# Fitting an antibody to a helix and strand of an Amphi-Trp domain

The surface in question is a helix, the loop leading into it and a neighbouring strand, all on an Amphi-Trp domain-containing protein from Planococcaceae. An antibody Fv covers it, mostly with heavy-chain loops. Every structure and binding effect here is computed, not measured.

The target: MSKKRTKPAKKVLVDYEEKMSLPFAASYLQQIATKFKEDQRFTLTVGDESFDIVPSSQVELEIKLEQRGSKYKFEIELEWDEAKADQTLSIE

The starting Fv: VH: QVQLRESGPGLVKPSQTLSLTCTVSGDSITRSNTAWNWIRQRPGRGLEWIGYIMPLGLTSYNPSLRSRIAISLETAKNQLSLRLSSVSAADTAIYYCARLHYSASSGIDSQALDFWGQGTLVTVSS VL: DIQMTQSPSSLSASVGDRVTITCRASHNVNNYLNWYQQKPGKAPKLLIYAASNLQSGVPSRFSGSGSRTDFTLTISSLQPEDFAAYYCQQSFDAPLTFGQGTRLEIK

The predicted pose of the binder on its target:
Amino acid sequence: MSKKRTKPAKKVLVDYEEKMSLPFAASYLQQIATKFKEDQRFTLTVGDESFDIVPSSQVELEIKLEQRGSKYKFEIELEWDEAKADQTLSIE
Amino acid sequence: QVQLRESGPGLVKPSQTLSLTCTVSGDSITRSNTAWNWIRQRPGRGLEWIGYIMPLGLTSYNPSLRSRIAISLETAKNQLSLRLSSVSAADTAIYYCARLHYSASSGIDSQALDFWGQGTLVTVSS
Amino acid sequence: DIQMTQSPSSLSASVGDRVTITCRASHNVNNYLNWYQQKPGKAPKLLIYAASNLQSGVPSRFSGSGSRTDFTLTISSLQPEDFAAYYCQQSFDAPLTFGQGTRLEIK
């Protein structure tokens, strides 16, 4: 019996990219952080569709700073896997 | 020029939901560097911020009203809305919508309520 | 939350007077402090943004100063149309907050 290992195709649900002032970008980050702490979730609306962001109680946080010449890219990523959420294993 | 106009019922009974719409012309409610606000003024009182909504529908609410507020965007009509549930006489006020505009022009960072609607009176009465 | 304390709450003055209204924030708001004028029965109107910058169309007799926590609105020579309510407001952090207002009346 062979084991099949394939990755599902990537599905982009929300893709938002806009030039903005640093204080405005900071407002987005601040509100997202507040929603996670207070509600553990939030909703984004794109056009007439709504998307719920509902992380697991355990997440992976990646913070990465890249430089190419004079250009910088600062990334903040949260990852979680619904299939592996919240299972606790006790060993004696 | 940017113009905002509030609309909705002027009279609401206690315990019902207050529902208002703000229609925006001369600007897009999905424009970056803006957030769209509701602000109210009770009779003889100062200005009280209710909350705002950002282009992606992300909201921030006044903590004292948070459990009763819902602000949303209707992008097809270029409108934002306010729903305030379980109203009482204390919610009688003039309700304004206003644009918070973020700017960094000429090295001056600013975030100001630069355009306001004319306001609409909502009376909560049995 | 950032509380805005505005003083005085009311003020009587004559045409031609120099008027000063103060606003204090409970926390640092940098220069994200705005001033609004509200005449009876009208919506508020932005006067000063980023602590000291005049909004387009606002007369030069209005000026703003201060930073961080302490701010001042000054009217250098009061005109009849300046009798109104005035509000400071911080936009540094949500929730956005207003001062309690200053009612400027004719003496």
């Amino acid at each position: 019996m062979s084991k099949k290992r394939t990755k599902p195709a990537k599905k982009v649900l929300v893709d938002y990219e806009e030039k903005m002032s640093l204080p405005f970008a900071a407002s987005y980050l601040q509100q997202i952080a507040t929603k996670f702490k207070e509600d553990q979730r939030f909703t984004l609306t794109v056009g007439d569709e709504s998307f719920d962001i509902v992380p697991s109680s355990q997440v992976e946080l990646e913070i990465k700073l890249e430089q190419r010449g004079s250009k910088y890219k600062f990334e903040i990523e949260l990852e979680w896997d619904e299939a592996k959420a919240d299972q606790t294993l006790s060993i004696e | 020029q940017v113009q905002l106009r509030e609309s909705g019922p002027g009279l609401v009974k206690p315990s019902q939901t207050l529902s208002l719409t703000c229609t925006v012309s001369g600007d897009s409610i999905t424009r970056s560097n803006t957030a769209w606000n509701w602000i109210r003024q009770r009779p003889g009182r100062g200005l009280e911020w209710i909350g705002y909504i950002m282009p992606l529908g992300l909201t921030s609410y006044n903590p004292s009203l948070r459990s009763r507020i819902a602000i949303s965007l209707e992008t097809a009509k270029n409108q934002l809305s306010l729903r305030l549930s379980s109203v009482s006489a204390a919610d009688t006020a003039i309700y304004y919508c206003a644009r918070l505009h973020y700017s960094a022009s000429s090295g001056i960072d600013s975030q100001a309520l630069d355009f306001w609607g004319q306001g609409t009176l909502v009376t909560v009465s049995s | 939350d950032i509380q805005m304390t505005q003083s005085p709450s009311s003020l009587s003055a004559s045409v031609g007077d120099r008027v000063t209204i103060t606003c204090r924030a409970s926390h640092n708001v940098n220069n994200y402090l705005n001033w609004y004028q509200q005449k009876p029965g009208k919506a508020p109107k932005l006067l000063i943004y980023a602590a000291s910058n005049l909004q387009s169309g606002v007369p030069s007799r209005f000026s703003g100063s201060g930073s961080r926590t302490d701010f001042t609105l000054t009217i250098s020579s009061l005109q009849p149309e300046d009798f109104a309510a005035y509000y400071c407001q911080q936009s540094f952090d949500a929730p956005l907050t207003f001062g309690q207002g200053t009612r400027l009346e004719i003496k």

Antibody residues carry H: or L: for the heavy or light chain and are numbered sequentially along each. Target residues have no prefix. Each design is built from, and compared with, the best so far, called the working design.

## The helix face and the strand beside it

Does a design with H:Y102T and L:A94E lose affinity? No, predicted affinity is about the same, and the starting Fv remains the working design. In CDR-H3, H:Tyr102 rests on Pro23 and Phe24 and hydrogen-bonds to Ser27, while the shorter threonine keeps only Phe24. L:Glu94 merely brushes the helix, much as alanine did. The contacts don't explain why losing the ring costs so little.

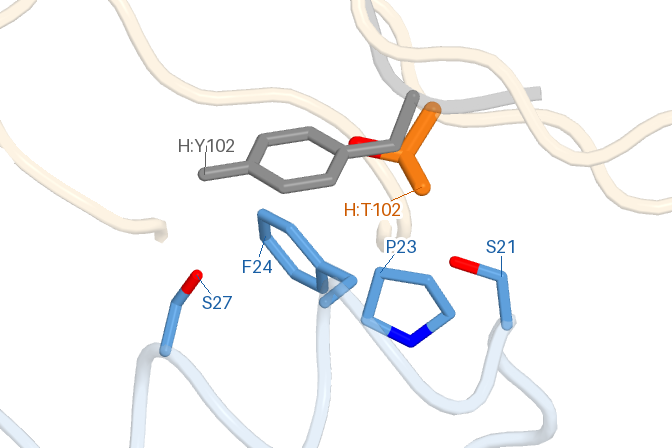
H:Y102T near Pro23, Phe24 and Ser27, with the old side chain gray, the new one orange and target residues blue. Only one of the repeated predictions is pictured each time, with dashes for its possible hydrogen bonds; the text follows the consensus of the predictions, so the two can differ.

Are H:N33D, H:L56V and H:L58D expected to enhance or reduce affinity? They are expected to reduce it sharply, leaving no reliable binding pose. H:Asn33 normally hydrogen-bonds to Ser21. In CDR-H2, H:Leu56 lies against Tyr16 and Tyr28, and H:Leu58 against Tyr28, Ile32 and Phe42. Burying aspartate among those hydrophobic groups is probably costly, though any of the edits could contribute.

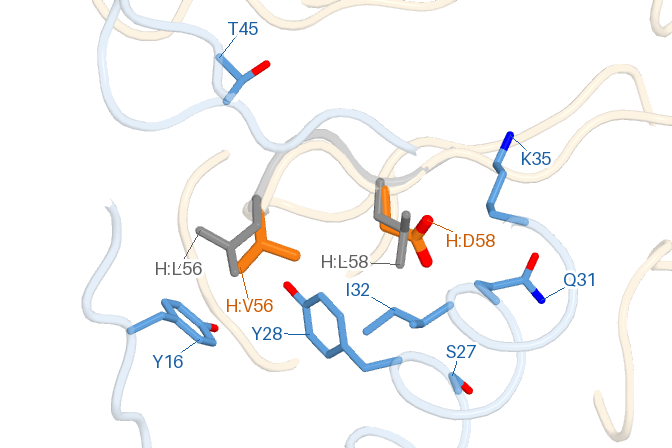
H:L56V and H:L58D, laid onto the earlier pose, near Tyr16, Tyr28 and Ile32.

Is H:S32G with H:L56I an upgrade? No, it is a predicted downgrade. Glycine gives up H:Ser32's hydrogen bond to the Lys19 backbone. Isoleucine keeps position 56's hydrophobic partners and its backbone pairing with Thr45, and adds Leu44, but the backbone hydrogen bond to Tyr28 disappears. Either lost bond could matter.

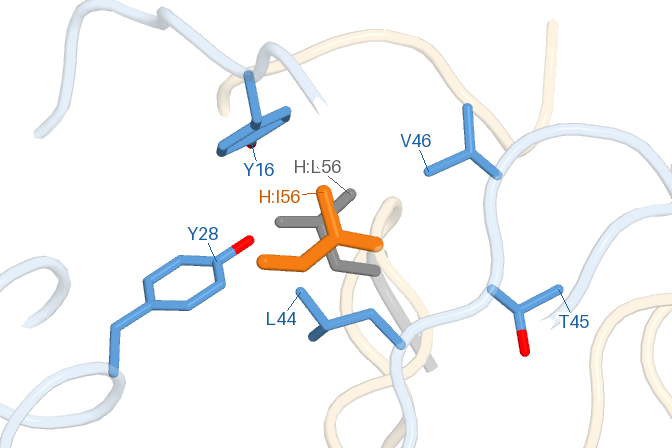
H:L56I beside Tyr16, Tyr28, Leu44 and Thr45.

Do H:L56D, H:S60A and H:Y102I reduce affinity? Yes, the predicted drop is large, and the Fv finds no convincing placement. H:Ser60 had sat against Gln31, and H:Tyr102 against the start of the helix. Since threonine was tolerated at 102, the likelier culprit is the charge placed between Tyr16 and Tyr28.

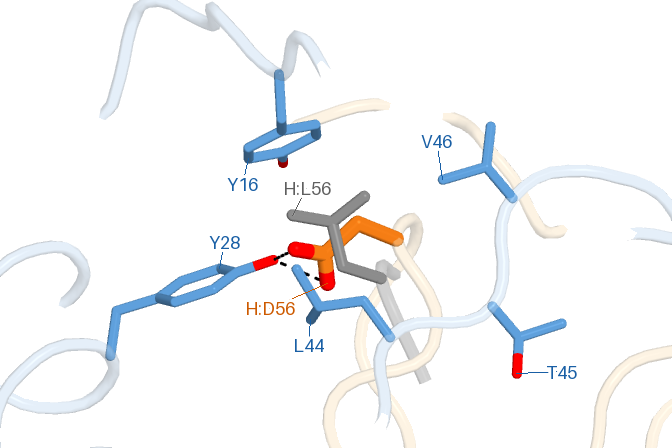
H:L56D among Tyr16, Tyr28 and Leu44.

Does the combination of H:Y52W, H:L56V and H:T59V lose or gain affinity? It loses heavily in the model, again without a dependable pose. Tryptophan adds bulk where H:Tyr52 grazes Ser27 and Gln31. Valine shortens the side chain at 56, and at 59 it lacks the hydroxyl that could bond to Lys35. These effects can't be separated.

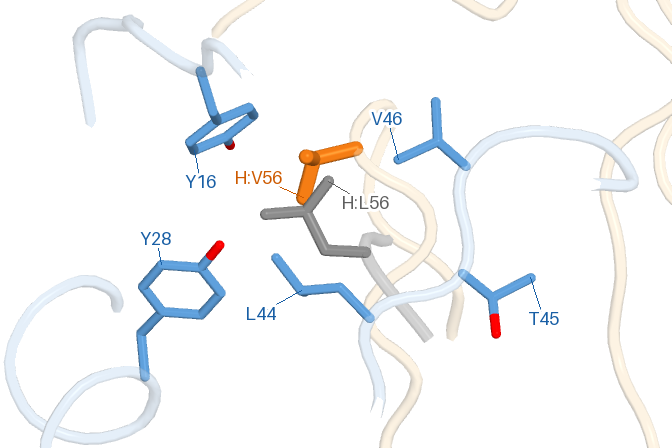
H:L56V near Tyr16, Tyr28 and Thr45.

Does a design with H:P55L and H:D109N lose affinity? No, it makes a large predicted gain and becomes the working design. H:Pro55 touched only Phe24, whereas leucine nestles among Tyr16, Phe24 and Tyr28, and its backbone hydrogen-bonds to Tyr28. H:Leu56 cedes its contact with that ring, and the uncharged H:Asn109 settles against Pro23. Better filling of the aromatic cluster is a plausible cause, though the edits are only seen together.

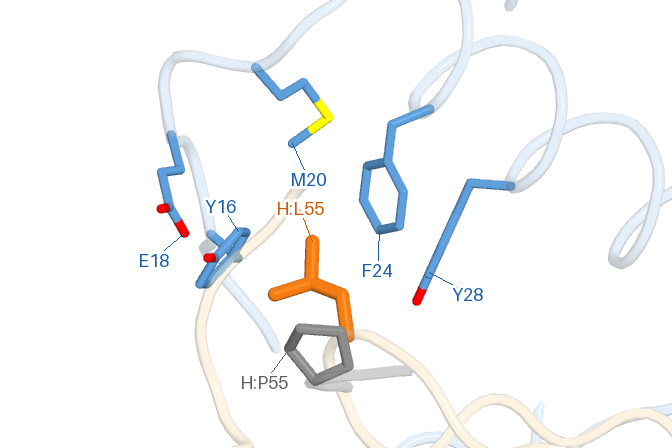
H:P55L with Tyr16, Phe24 and Tyr28.

## The loop before the helix and the light-chain edge

Are H:S32N, H:T34S and L:A94N expected to enhance or reduce affinity? Neither is expected, so the working design stands. In CDR-H1, H:Asn32 reproduces serine's bond to the Lys19 backbone and its contacts with Met20 and Phe24. Position 34 only skims Phe24 either way. L:Asn94 adds a hydrogen bond to Gln31, with no evident net benefit here.

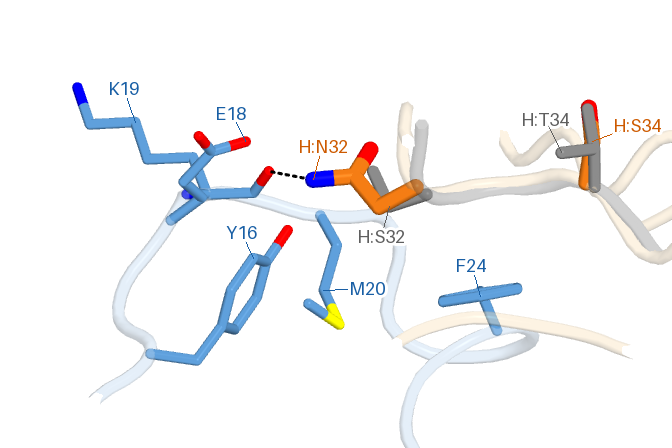
H:S32N and H:T34S near Lys19, Met20 and Phe24.

Is the set H:T30G, H:L56R and L:D93Y an upgrade? No, it is a steep predicted downgrade, with no trustworthy pose. H:Thr30 had little contact to lose, but L:Asp93 was hydrogen-bonded to Gln30. Arginine puts a long, charged side chain where leucine lay against Tyr16 and Leu44, which probably suits that hydrophobic spot poorly.

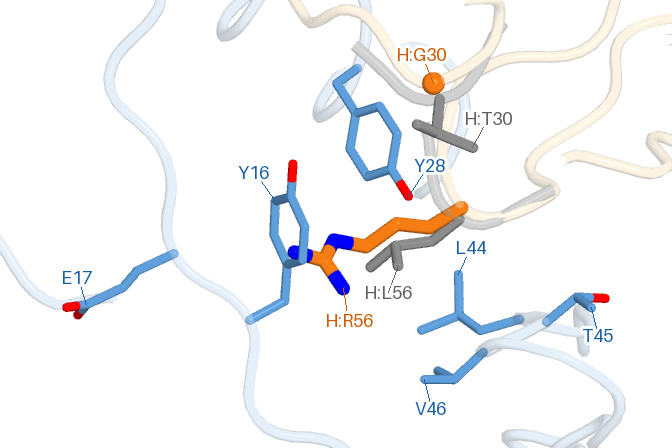
H:L56R and H:T30G, laid onto the earlier pose, near Tyr16, Leu44 and Thr45.

Do H:A104D, H:Q111A and L:A94N reduce affinity? No, they raise predicted affinity, and all are carried forward. L:Asn94 again bonds to Gln31, and H:Tyr52 gains a hydrogen bond to Ser27, although H:Arg66 loses its salt bridge to Asp39. The CDR-H3 edits actually loosen contact with Pro23: H:Asp104 only grazes it, and H:Ala111 has no steady partner. The added helix bonds may help, but L:A94N also appeared in a neutral design, so the credit stays shared.

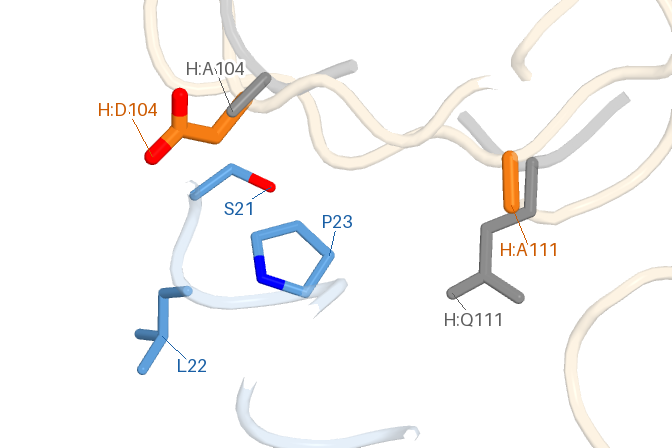
H:A104D and H:Q111A by Ser21, Leu22 and Pro23.

Does the combination of H:I29V, H:S32N and H:T34S lose or gain affinity? It gains in the prediction and becomes the working design. H:Asn32 now hydrogen-bonds to Tyr16 as well as the Lys19 backbone, a double role that suits an amide. H:Ser34 still skims Phe24, and position 29 makes no lasting target contact. The edits at 32 and 34 were part of a neutral design earlier, so valine or the intervening changes may help position the loop.

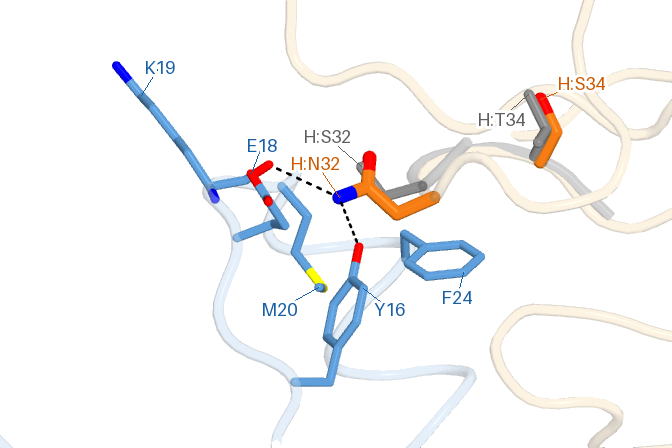
H:S32N and H:T34S beside Tyr16, Lys19 and Phe24.

## Polar contacts around the hydrophobic patch

Does a design with H:N33Q, H:L56N and L:N94G lose affinity? Yes, a great deal by prediction, and its pose is uncertain. Glutamine lengthens the side chain that bonded to Ser21, and glycine removes the amide that met Gln31. Asparagine is roughly leucine's size but polar, so it is probably a poor partner for Tyr16 and Leu44.

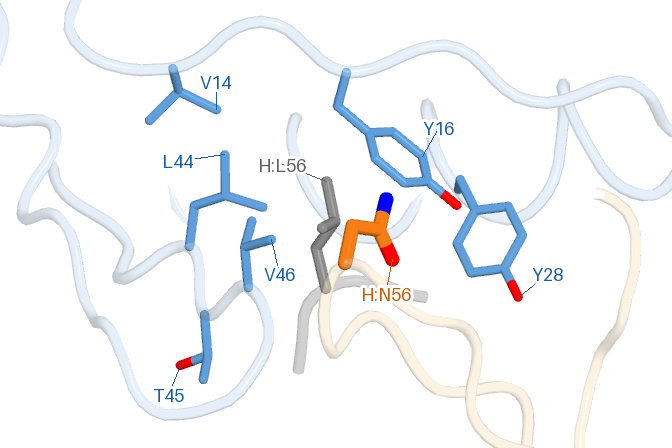
H:L56N near Tyr16, Leu44 and Thr45.

Are H:N33H, H:T59R and L:D93Q expected to enhance or reduce affinity? They are expected to reduce it. Histidine loses H:Asn33's contact with Met20 and its hydrogen bonds to Ser21. H:Arg59 holds Lys35 through its backbone only, L:Gln93 drops the bond to Gln30, and H:Tyr52 lets go of Ser27. Larger polar groups seem unable to reproduce the geometry of the short ones.

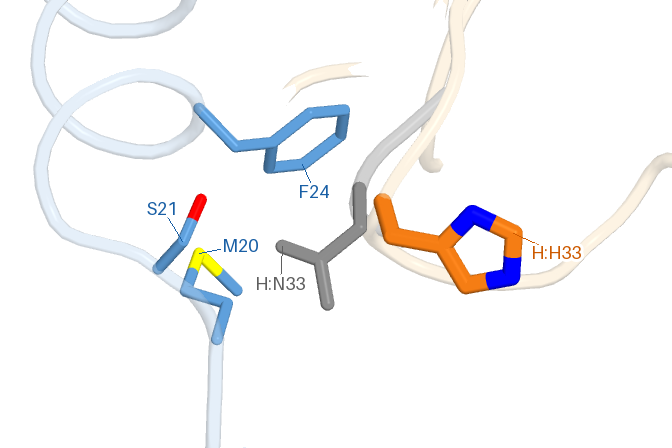
H:N33H with Met20, Ser21 and Phe24.

Is H:S110T with L:Y32D an upgrade? No, the model makes it a downgrade. Both original residues touch Pro23 lightly, and neither replacement stays in contact. H:Asp104 also loses its hold on Pro23, and H:Tyr52 its bond to Ser27, suggesting that these peripheral positions support their neighbours.

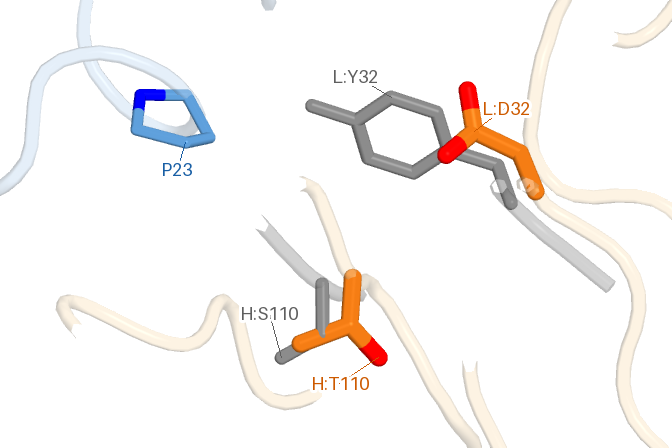
H:S110T and L:Y32D near Pro23.

Do H:L56D, H:S103P and L:F92H reduce affinity? Yes, severely in the prediction, with no credible pose. H:Ser103 and L:Phe92 make only glancing contacts, near Pro23 and Gln30 respectively, though proline could distort CDR-H3. The charge replacing leucine against Tyr16 and Leu44 is again a likely cause.

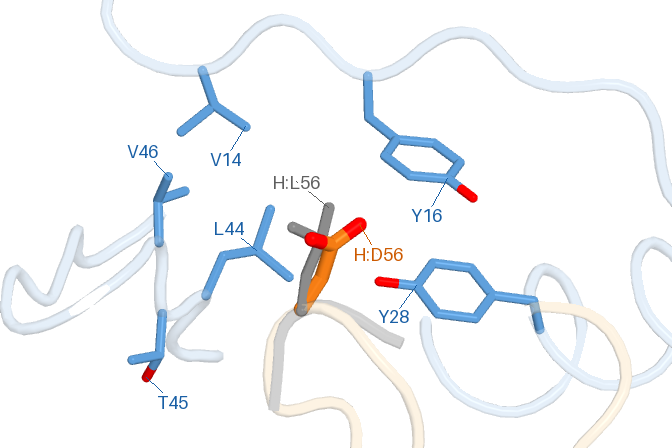
H:L56D, laid onto the earlier pose, near Tyr16, Leu44 and Thr45.

Does the combination of H:L58W, H:T59Q and H:S60Q lose or gain affinity? It suffers a large predicted loss. Tryptophan keeps leucine's partners and also reaches Ile32 and Leu44. However, H:Gln59 loses the hydrogen bonds to Lys35, and H:Gln60 the one to Gln31. Elsewhere, H:Asn32 releases Tyr16 and H:Tyr52 switches from Ser27 to Gln31. The extra bulk may shift the Fv, so that broader contact gives a poorer fit.

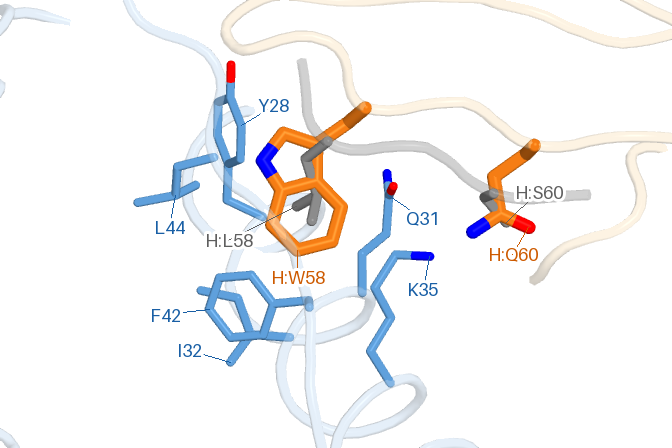
H:L58W and H:S60Q by Tyr28, Gln31, Lys35 and Phe42.

## What this surface wants

The best design combines H:I29V, H:S32N, H:T34S, H:P55L, H:A104D, H:D109N, H:Q111A and L:A94N. It has a confidently modelled interface and is predicted to bind far better than the starting Fv.

Its sequence: VH: QVQLRESGPGLVKPSQTLSLTCTVSGDSVTRNNSAWNWIRQRPGRGLEWIGYIMLLGLTSYNPSLRSRIAISLETAKNQLSLRLSSVSAADTAIYYCARLHYSDSSGINSAALDFWGQGTLVTVSS VL: DIQMTQSPSSLSASVGDRVTITCRASHNVNNYLNWYQQKPGKAPKLLIYAASNLQSGVPSRFSGSGSRTDFTLTISSLQPEDFAAYYCQQSFDNPLTFGQGTRLEIK

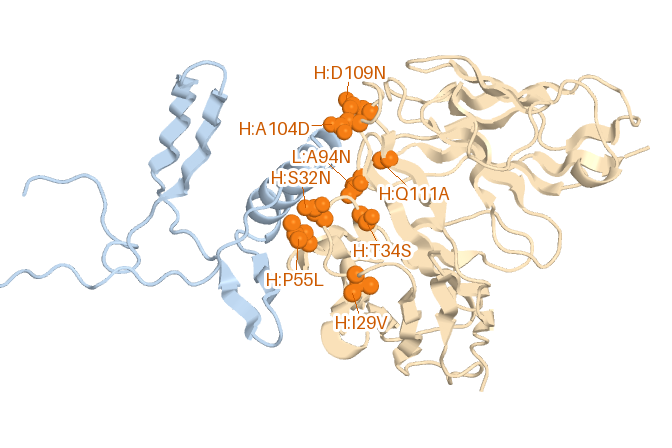
The final complex, with the target pale blue, the binder pale orange and the changed side chains as orange spheres.

The predictions favor a hydrophobic CDR-H2. H:Met54 and H:Leu55 cover Phe24 and Tyr28, H:Leu56 meets Tyr16 and Leu44 while pairing with the Thr45 backbone, and H:Leu58 lies against Tyr28 and Phe42. Every design that replaces H:Leu56 fares worse, although each also carries other edits. Only the one with isoleucine keeps a reliable pose.

Around that patch, they favor short hydrogen-bonding side chains: H:Asn32 for Tyr16 and Lys19, H:Asn33 for Ser21, H:Thr59 for Lys35, L:Asp93 for Gln30, and H:Ser60 and L:Asn94 for Gln31. H:Tyr52 adds a bond to Ser27, and CDR-H3 covers Pro23, with some apparent latitude at H:Tyr102.

The changes to avoid, by these predictions, are charged, polar or smaller residues in place of the CDR-H2 leucines, extra bulk at heavy-chain positions 33 and 58 to 60, and disturbance of the supporting residues beside Pro23.